Designing a minibinder against the transcriptional antiterminator Rof

A protein surface that mixes hydrophobic side chains with charged and polar groups poses a chemical problem: a binder must cover the greasy parts while compensating any polar group it cuts off from water. The site considered here, on the transcriptional antiterminator Rof from Marinobacterium, was such a surface.

Target sequence: MHSYKPINCEVHDGFELACMRRLRYEVHWRHADGTLMQDRIEFVDLESPRGEEYLIARSSHGEPLRIRLDHIISKLPY

Starting design, a helical minibinder of 92 residues: SEIEELIKKLSKEELEKALKLIEEVREKMKEDPDAIYDLAIAAIAAGMASSPEGKLVVEILIDAVAGHNHEIARETVEEAIKEIKKRIKELN

The two are predicted to dock like this:
């Protein structure tokens, strides 16, 4: 069972930079139930509980989002 | 991994269907390294995961884009092709 694929350091740094700049960007990601999600989100922060990395973001409607990085499908700007 | 479990589980026919689709992805990536992101989105939106071979394809595409790097994606797709071909030969 493959539950998480580690992100390399250069990609991680790109996510950190996006959060520092509060980048607003159109992203597709997979919800835990397999549903495809799409929104223009604001990158806010990263967290790594127990070695799994999550993006903390805000939806286009201001709602908080917490997205595991390996569930993000979109090409990112870096 | 889920991909490894699916490869062991699927029939030869299902693996051959998945292989054809993933090889098409590989060809499109040669033309445009970023095509895989749009292909992954389209596959999920189309409900490809509702069949066993489609689920394998979707999981491979998700794994390939999870690293957010086109070289990682290419390597993931190539490795998946090799493992599927290996399993098909085992089932002969």
């Amino acid at each position: 069972m493959h539950s998480y694929k580690p992100i390399n350091c250069e990609v991680h740094d790109g996510f950190e930079l996006a959060c520092m700049r509060r980048l607003r960007y159109e992203v597709h990601w997979r919800h835990a139930d397999g549903t495809l999600m799409q929104d223009r989100i604001e990158f806010v922060d990263l967290e790594s509980p127990r070695g799994e990395e999550y993006l903390i973001a805000r939806s286009s409607h201001g709602e908080p989002l917490r997205i595991r990085l390996d569930h993000i499908i979109s090409k990112l700007p870096y | 991994s889920e991909i490894e479990e699916l490869i062991k589980k699927l029939s030869k026919e299902e693996l051959e269907k998945a292989l054809k689709l993933i090889e098409e992805v590989r060809e499109k990536m040669k033309e445009d390294p970023d095509a895989i992101y749009d292909l992954a989105i389209a596959a999920i939106a189309a409900g490809m995961a509702s069949s066993p071979e489609g689920k394998l394809v979707v999981e491979i595409l998700i794994d390939a884009v999870a690293g957010h790097n086109h070289e990682i994606a290419r390597e993931t797709v190539e490795e998946a092709i090799k493992e599927i071909k290996k399993r098909i030969k085992e089932l002969n």

Every structure, and every judgment of whether a swap strengthened, weakened or preserved binding, came from computation rather than measurement. At each step, a script swapped one binder residue in the parent sequence, meaning the best design up to that point.

Step 1. I62A shortened a side chain in binder helix 4. The starting design could not be placed reliably on the target, so the isoleucine's contacts were unknown. What the swap produced was tighter predicted binding, and it was carried forward. A62 just grazed target R30, suggesting that the bulkier isoleucine had kept the helix from settling against the surface.

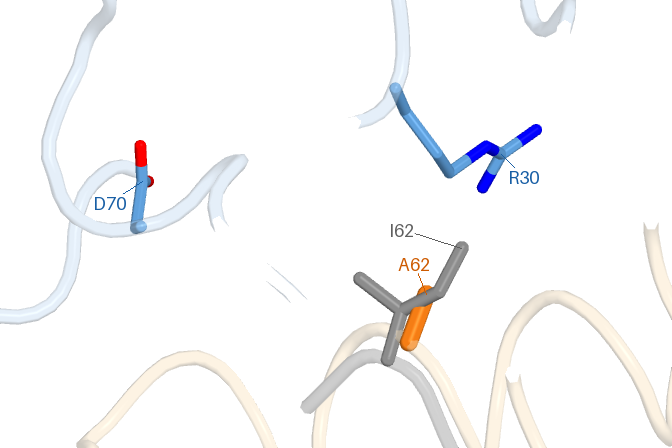
I62A with target R30 and D70; close-ups show the old side chain in gray, the new one in orange and target residues in blue. Here and below, any dashes link polar atoms that lie close in one sampled model; a bond that most other predictions lack is treated as absent in the text.

Step 2. E2F put an aromatic ring in helix 1, where the glutamate had brushed target H2. Per the calculation, the swap appeared to be roughly neutral, and it was not kept. F2 packed against H2, but a contact with the target's presumably mobile N-terminus may have been worth little.

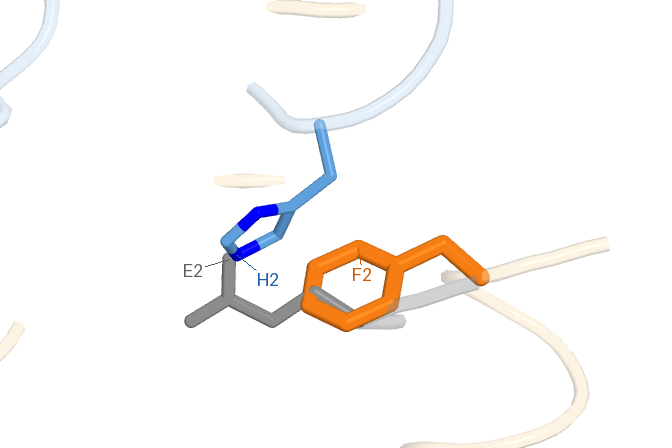
E2F with target H2.

Step 3. G67N added an amide side chain to helix 4, where the glycine had lightly touched target I7 and V11. Of the parent sequence and the variant, neither was clearly the better predicted binder, so glycine stayed. N67 hydrogen-bonded to the backbone of target P6 and rested on I7, while binder I44 lost its packing on target R30. The gains and the loss may have cancelled.

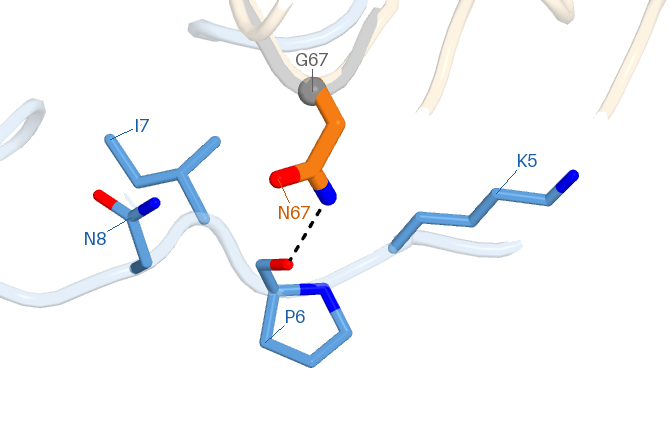
G67N with target K5, P6, I7 and N8.

Step 4. E2Y replaced the helix 1 glutamate, in marginal contact with target H2, with tyrosine. What this produced was essentially unaltered predicted binding, and the parent sequence stood. Y2 lay against H2 as phenylalanine had, again suggesting that a ring there added little.

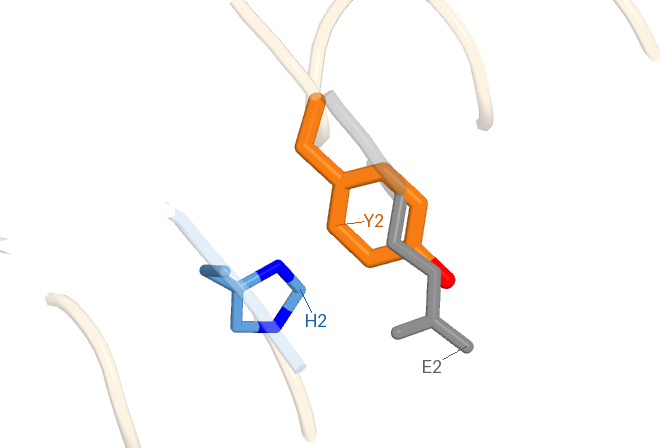
E2Y with target H2.

Step 5. E4Q removed the charge from a helix 1 residue that had no lasting contact with the target. In the model, the swap appeared to make little difference, and it was set aside. Q4 found no steady partner either, which probably explained the indifference.

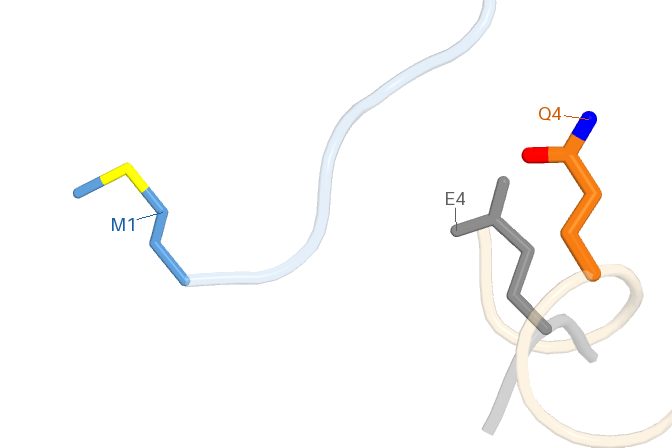
E4Q with target M1.

Step 6. H68E put an acid in the loop after helix 4. The histidine had nestled against target V11, F15 and I72 and hydrogen-bonded to the backbone of target L69. Of the two designs, the better predicted binder was by far the parent sequence, which was retained. The variant had no dependable placement. A carboxylate would likely be costly to bury among those hydrophobic residues, and it could not donate a hydrogen bond as histidine can.

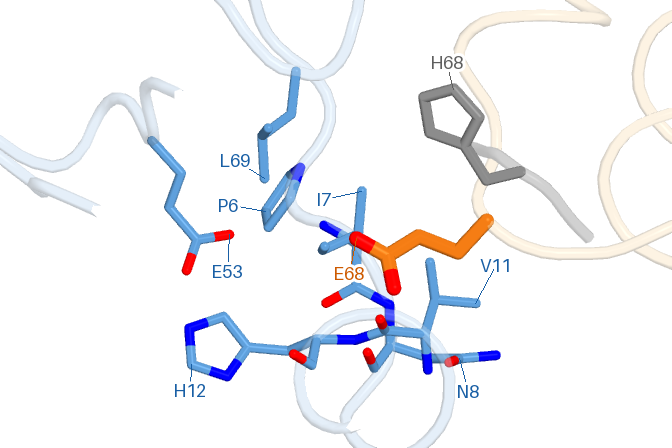
H68E laid onto the parent sequence's pose, with target P6, I7, N8, V11, H12, E53 and L69.

Step 7. Y37K replaced a helix 3 tyrosine that had lain against target S74 and K75. What the swap produced was much weaker predicted binding, and it was discarded. No trustworthy arrangement of the complex emerged. Plausibly, lysine both removed a broad packing face and brought a like charge near K75.

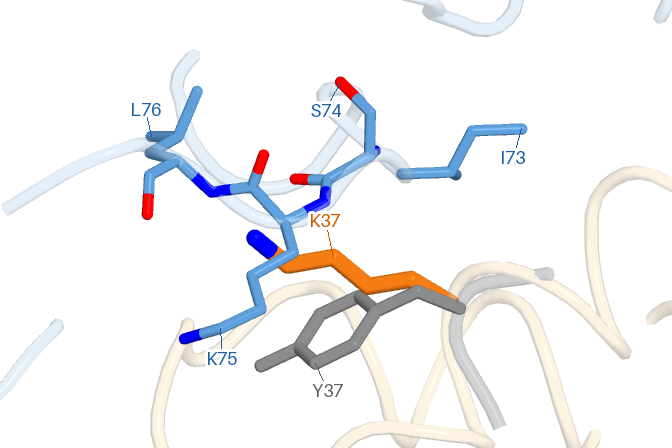
Y37K laid onto the parent sequence's pose, with target I73, S74, K75 and L76.

Step 8. H68Y placed a larger ring at the loop position that touched target V11, F15 and I72 and bonded to the L69 backbone. Per the prediction, the swap appeared to compromise binding, so histidine remained. The variant's contacts could not be assigned with confidence. Tyrosine may have been too long to fit while reproducing the backbone hydrogen bond.

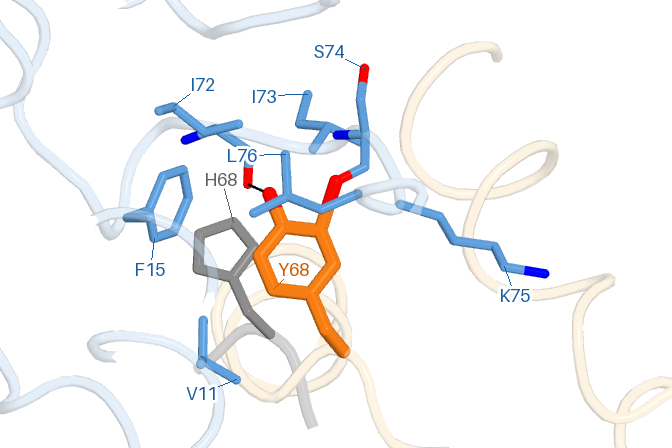
H68Y with target V11, F15 and I72 through L76.

Step 9. A62G removed the helix 4 methyl group that grazed target R30. Between parent sequence and variant, the stronger computed binder was the parent, and alanine stayed. G62 made no persistent target contact. Alanine seemed to strike a balance, being less bulky than isoleucine while offering more surface and helix stability than glycine.

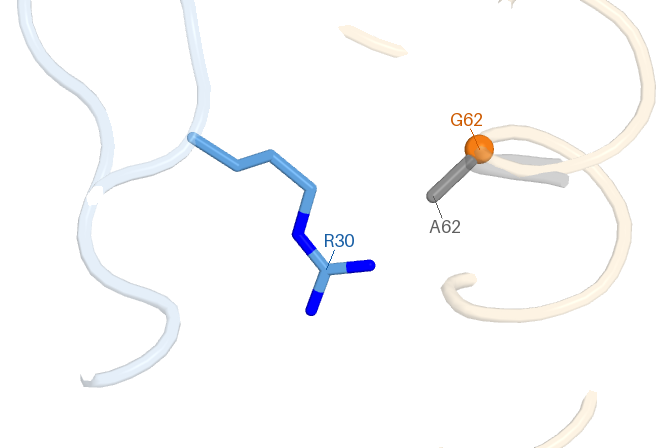
A62G with target R30.

Step 10. A66G removed a methyl group one turn farther along helix 4, where it had pressed on target D70. What this produced was tighter modelled binding, and the variant became the parent sequence. G66 made light contact with target I7, L69, D70 and I72. The methyl had perhaps acted as a spacer, and losing it let the backbone approach a wider patch.

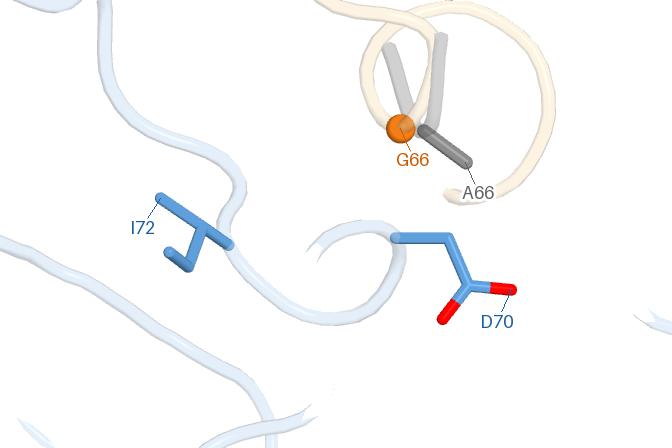
A66G with target D70 and I72.

Step 11. H68Y was tried on the new parent sequence, whose histidine touched target L76 as well as V11, F15 and I72, and still bonded to the L69 backbone. By computation, the swap appeared to compromise binding severely, and it was dropped. The variant again could not be positioned reliably, consistent with a niche suited to histidine's size and hydrogen bonding.

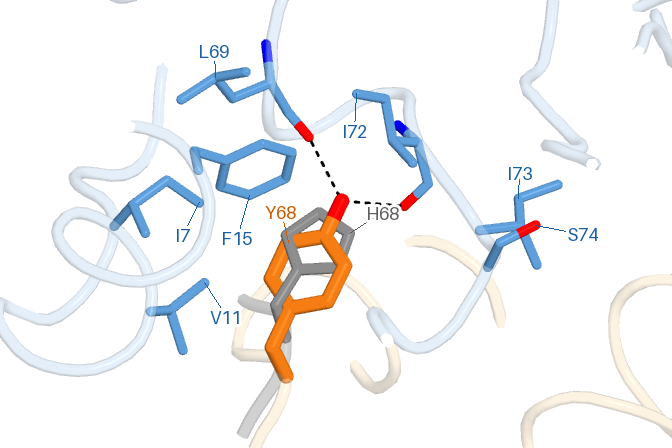
H68Y with target I7, V11, F15, L69, I72, I73 and S74.

Step 12. V65A trimmed a helix 4 valine that leaned on target I73. Of the two sequences, the better predicted binder was the variant, which took over as parent. A65 still packed against I73. A methyl group apparently sufficed for that contact, and alanine may also have eased crowding or favored the helix more than branched valine did.

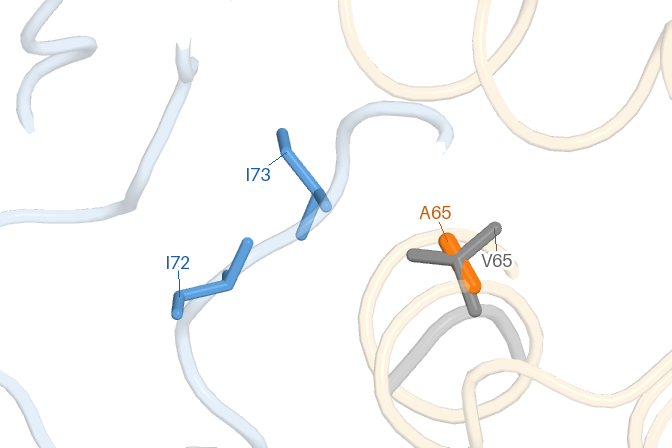
V65A with target I72 and I73.

Step 13. D34Y replaced a helix 3 aspartate that both packed against target K75 and formed a salt bridge with it. What resulted was far weaker predicted binding, so aspartate was retained. The model found no convincing binding position for the variant. Loss of the charge pair was a likely cause, though the ring's bulk may have contributed.

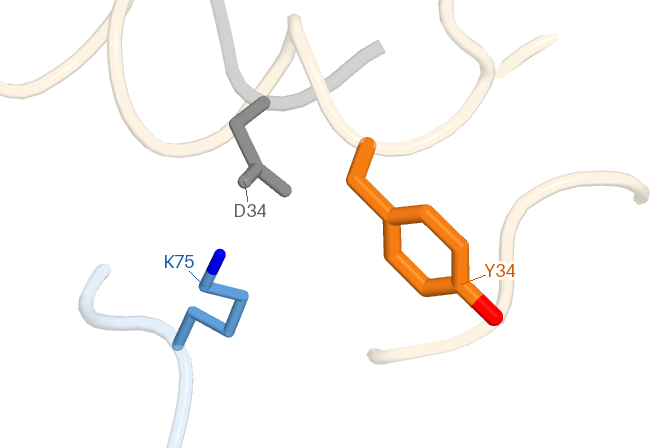
D34Y with target K75.

Step 14. I41T put a smaller, polar residue in helix 3, where isoleucine had contacted target H28, I73 and S74. Per the model, the swap appeared to weaken binding, and it was not adopted. T41 hydrogen-bonded to H28 and packed against it and target L36, but no longer reached I73 or S74. The new bond presumably did not repay the lost nonpolar packing.

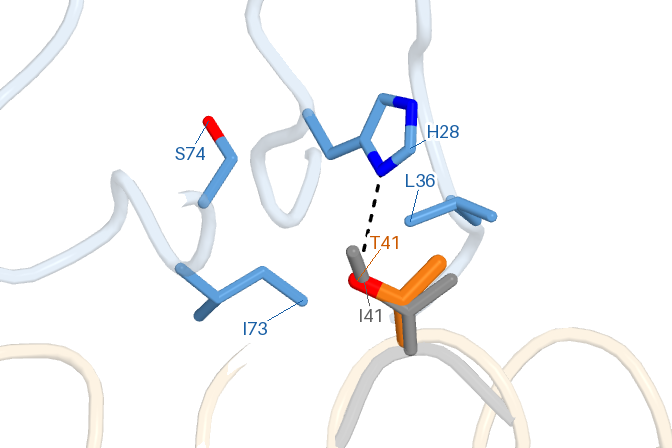
I41T with target H28, L36, I73 and S74.

Step 15. I41K introduced a long, charged side chain at the same seat among target H28, I73 and S74. Of the pair, the parent sequence was much the better predicted binder, and it stayed. K41 touched target H28, L36 and I73 but not S74. The contacts alone did not explain so large a drop; partial burial of the charge was one possibility.

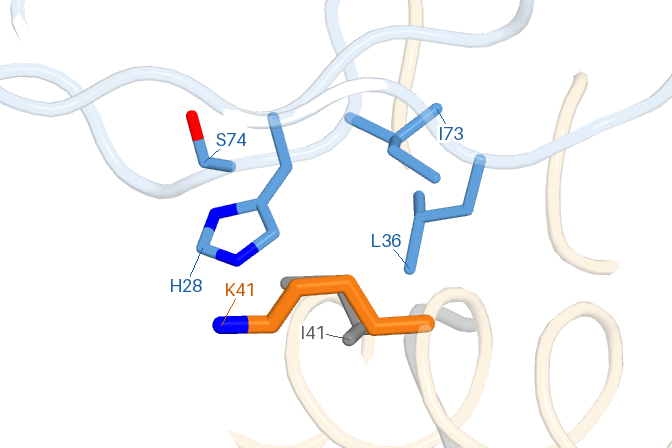
I41K with target H28, L36, I73 and S74.

Step 16. Y37T exchanged the helix 3 ring resting on target S74 and K75 for a short side chain. What it produced was weaker computed binding, and tyrosine was kept. T37 touched the same two residues, but the binder shifted. Binder I44 moved from target R30 to H28, binder A62 met target L36, and binder G67 made a backbone-to-backbone hydrogen bond with target D70. Meanwhile, binder A65 lost target I73 and binder H68 lost target F15. Together with Y37K, this suggested that the ring helped set the orientation of the whole interface.

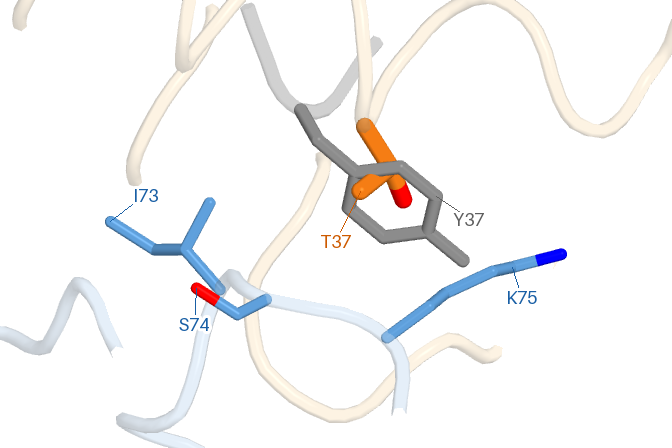
Y37T with target I73, S74 and K75.

Step 17. A65Y installed a large ring in helix 4, where alanine sat against target I73. In the prediction, the swap appeared to impair binding greatly, and it was rejected. Y65 contacted target I72 and I73, but binder I41 lost target S74 and binder H68 lost target L76. The ring probably wedged the surfaces apart, in keeping with alanine's advantage over valine.

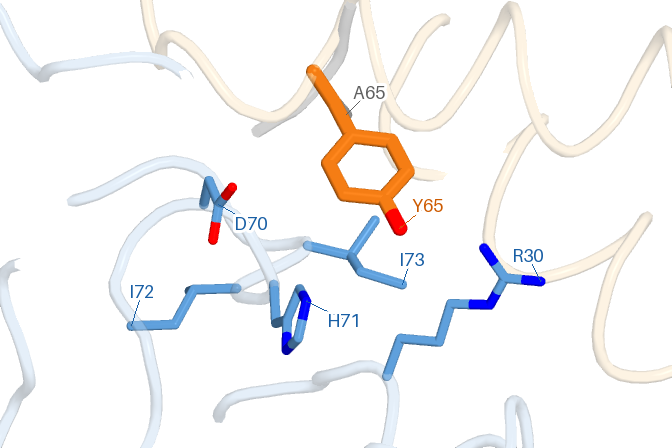
A65Y with target R30, D70, H71, I72 and I73.

The best design overall carried I62A, V65A and A66G: SEIEELIKKLSKEELEKALKLIEEVREKMKEDPDAIYDLAIAAIAAGMASSPEGKLVVEILADAAGGHNHEIARETVEEAIKEIKKRIKELN

It was predicted to bind far better than the starting design, although confidence in its modelled interface was only moderate.

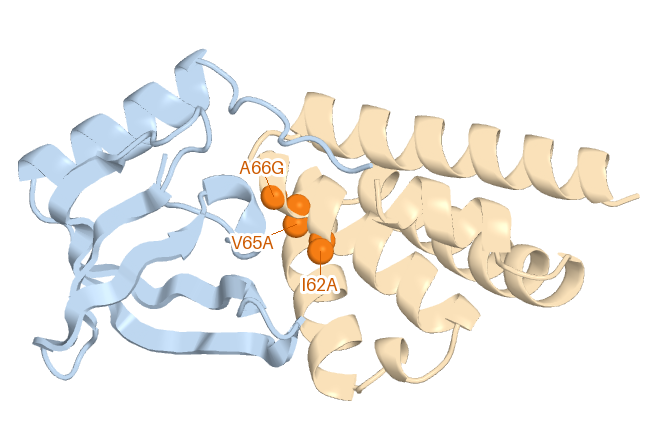
The final complex, with the target in pale blue, the binder in pale orange and the side chains that differ from the start as orange spheres.

The predictions favored a binder anchored by histidine at position 68, packed among target V11, F15, I72 and L76 and hydrogen-bonded to the backbone of target L69 and I72. On helix 3 they favored aspartate at 34 to pair with target K75, tyrosine at 37 to cover target S74 and K75, and hydrophobic isoleucine at 41 against target H28, I73 and S74. Binder E59 and D63 formed salt bridges with target R30 and K5, respectively, but their worth went untested.

Along helix 4, the predictions favored small residues: alanine at 62 and 65, and glycine at 66. They were indifferent to the swaps tried at 2, 4 and 67. They argued against bulk at 62 or 65, glycine at 62, glutamate or tyrosine at 68, a ring in place of the acid at 34, and lysine or threonine at 37 or 41.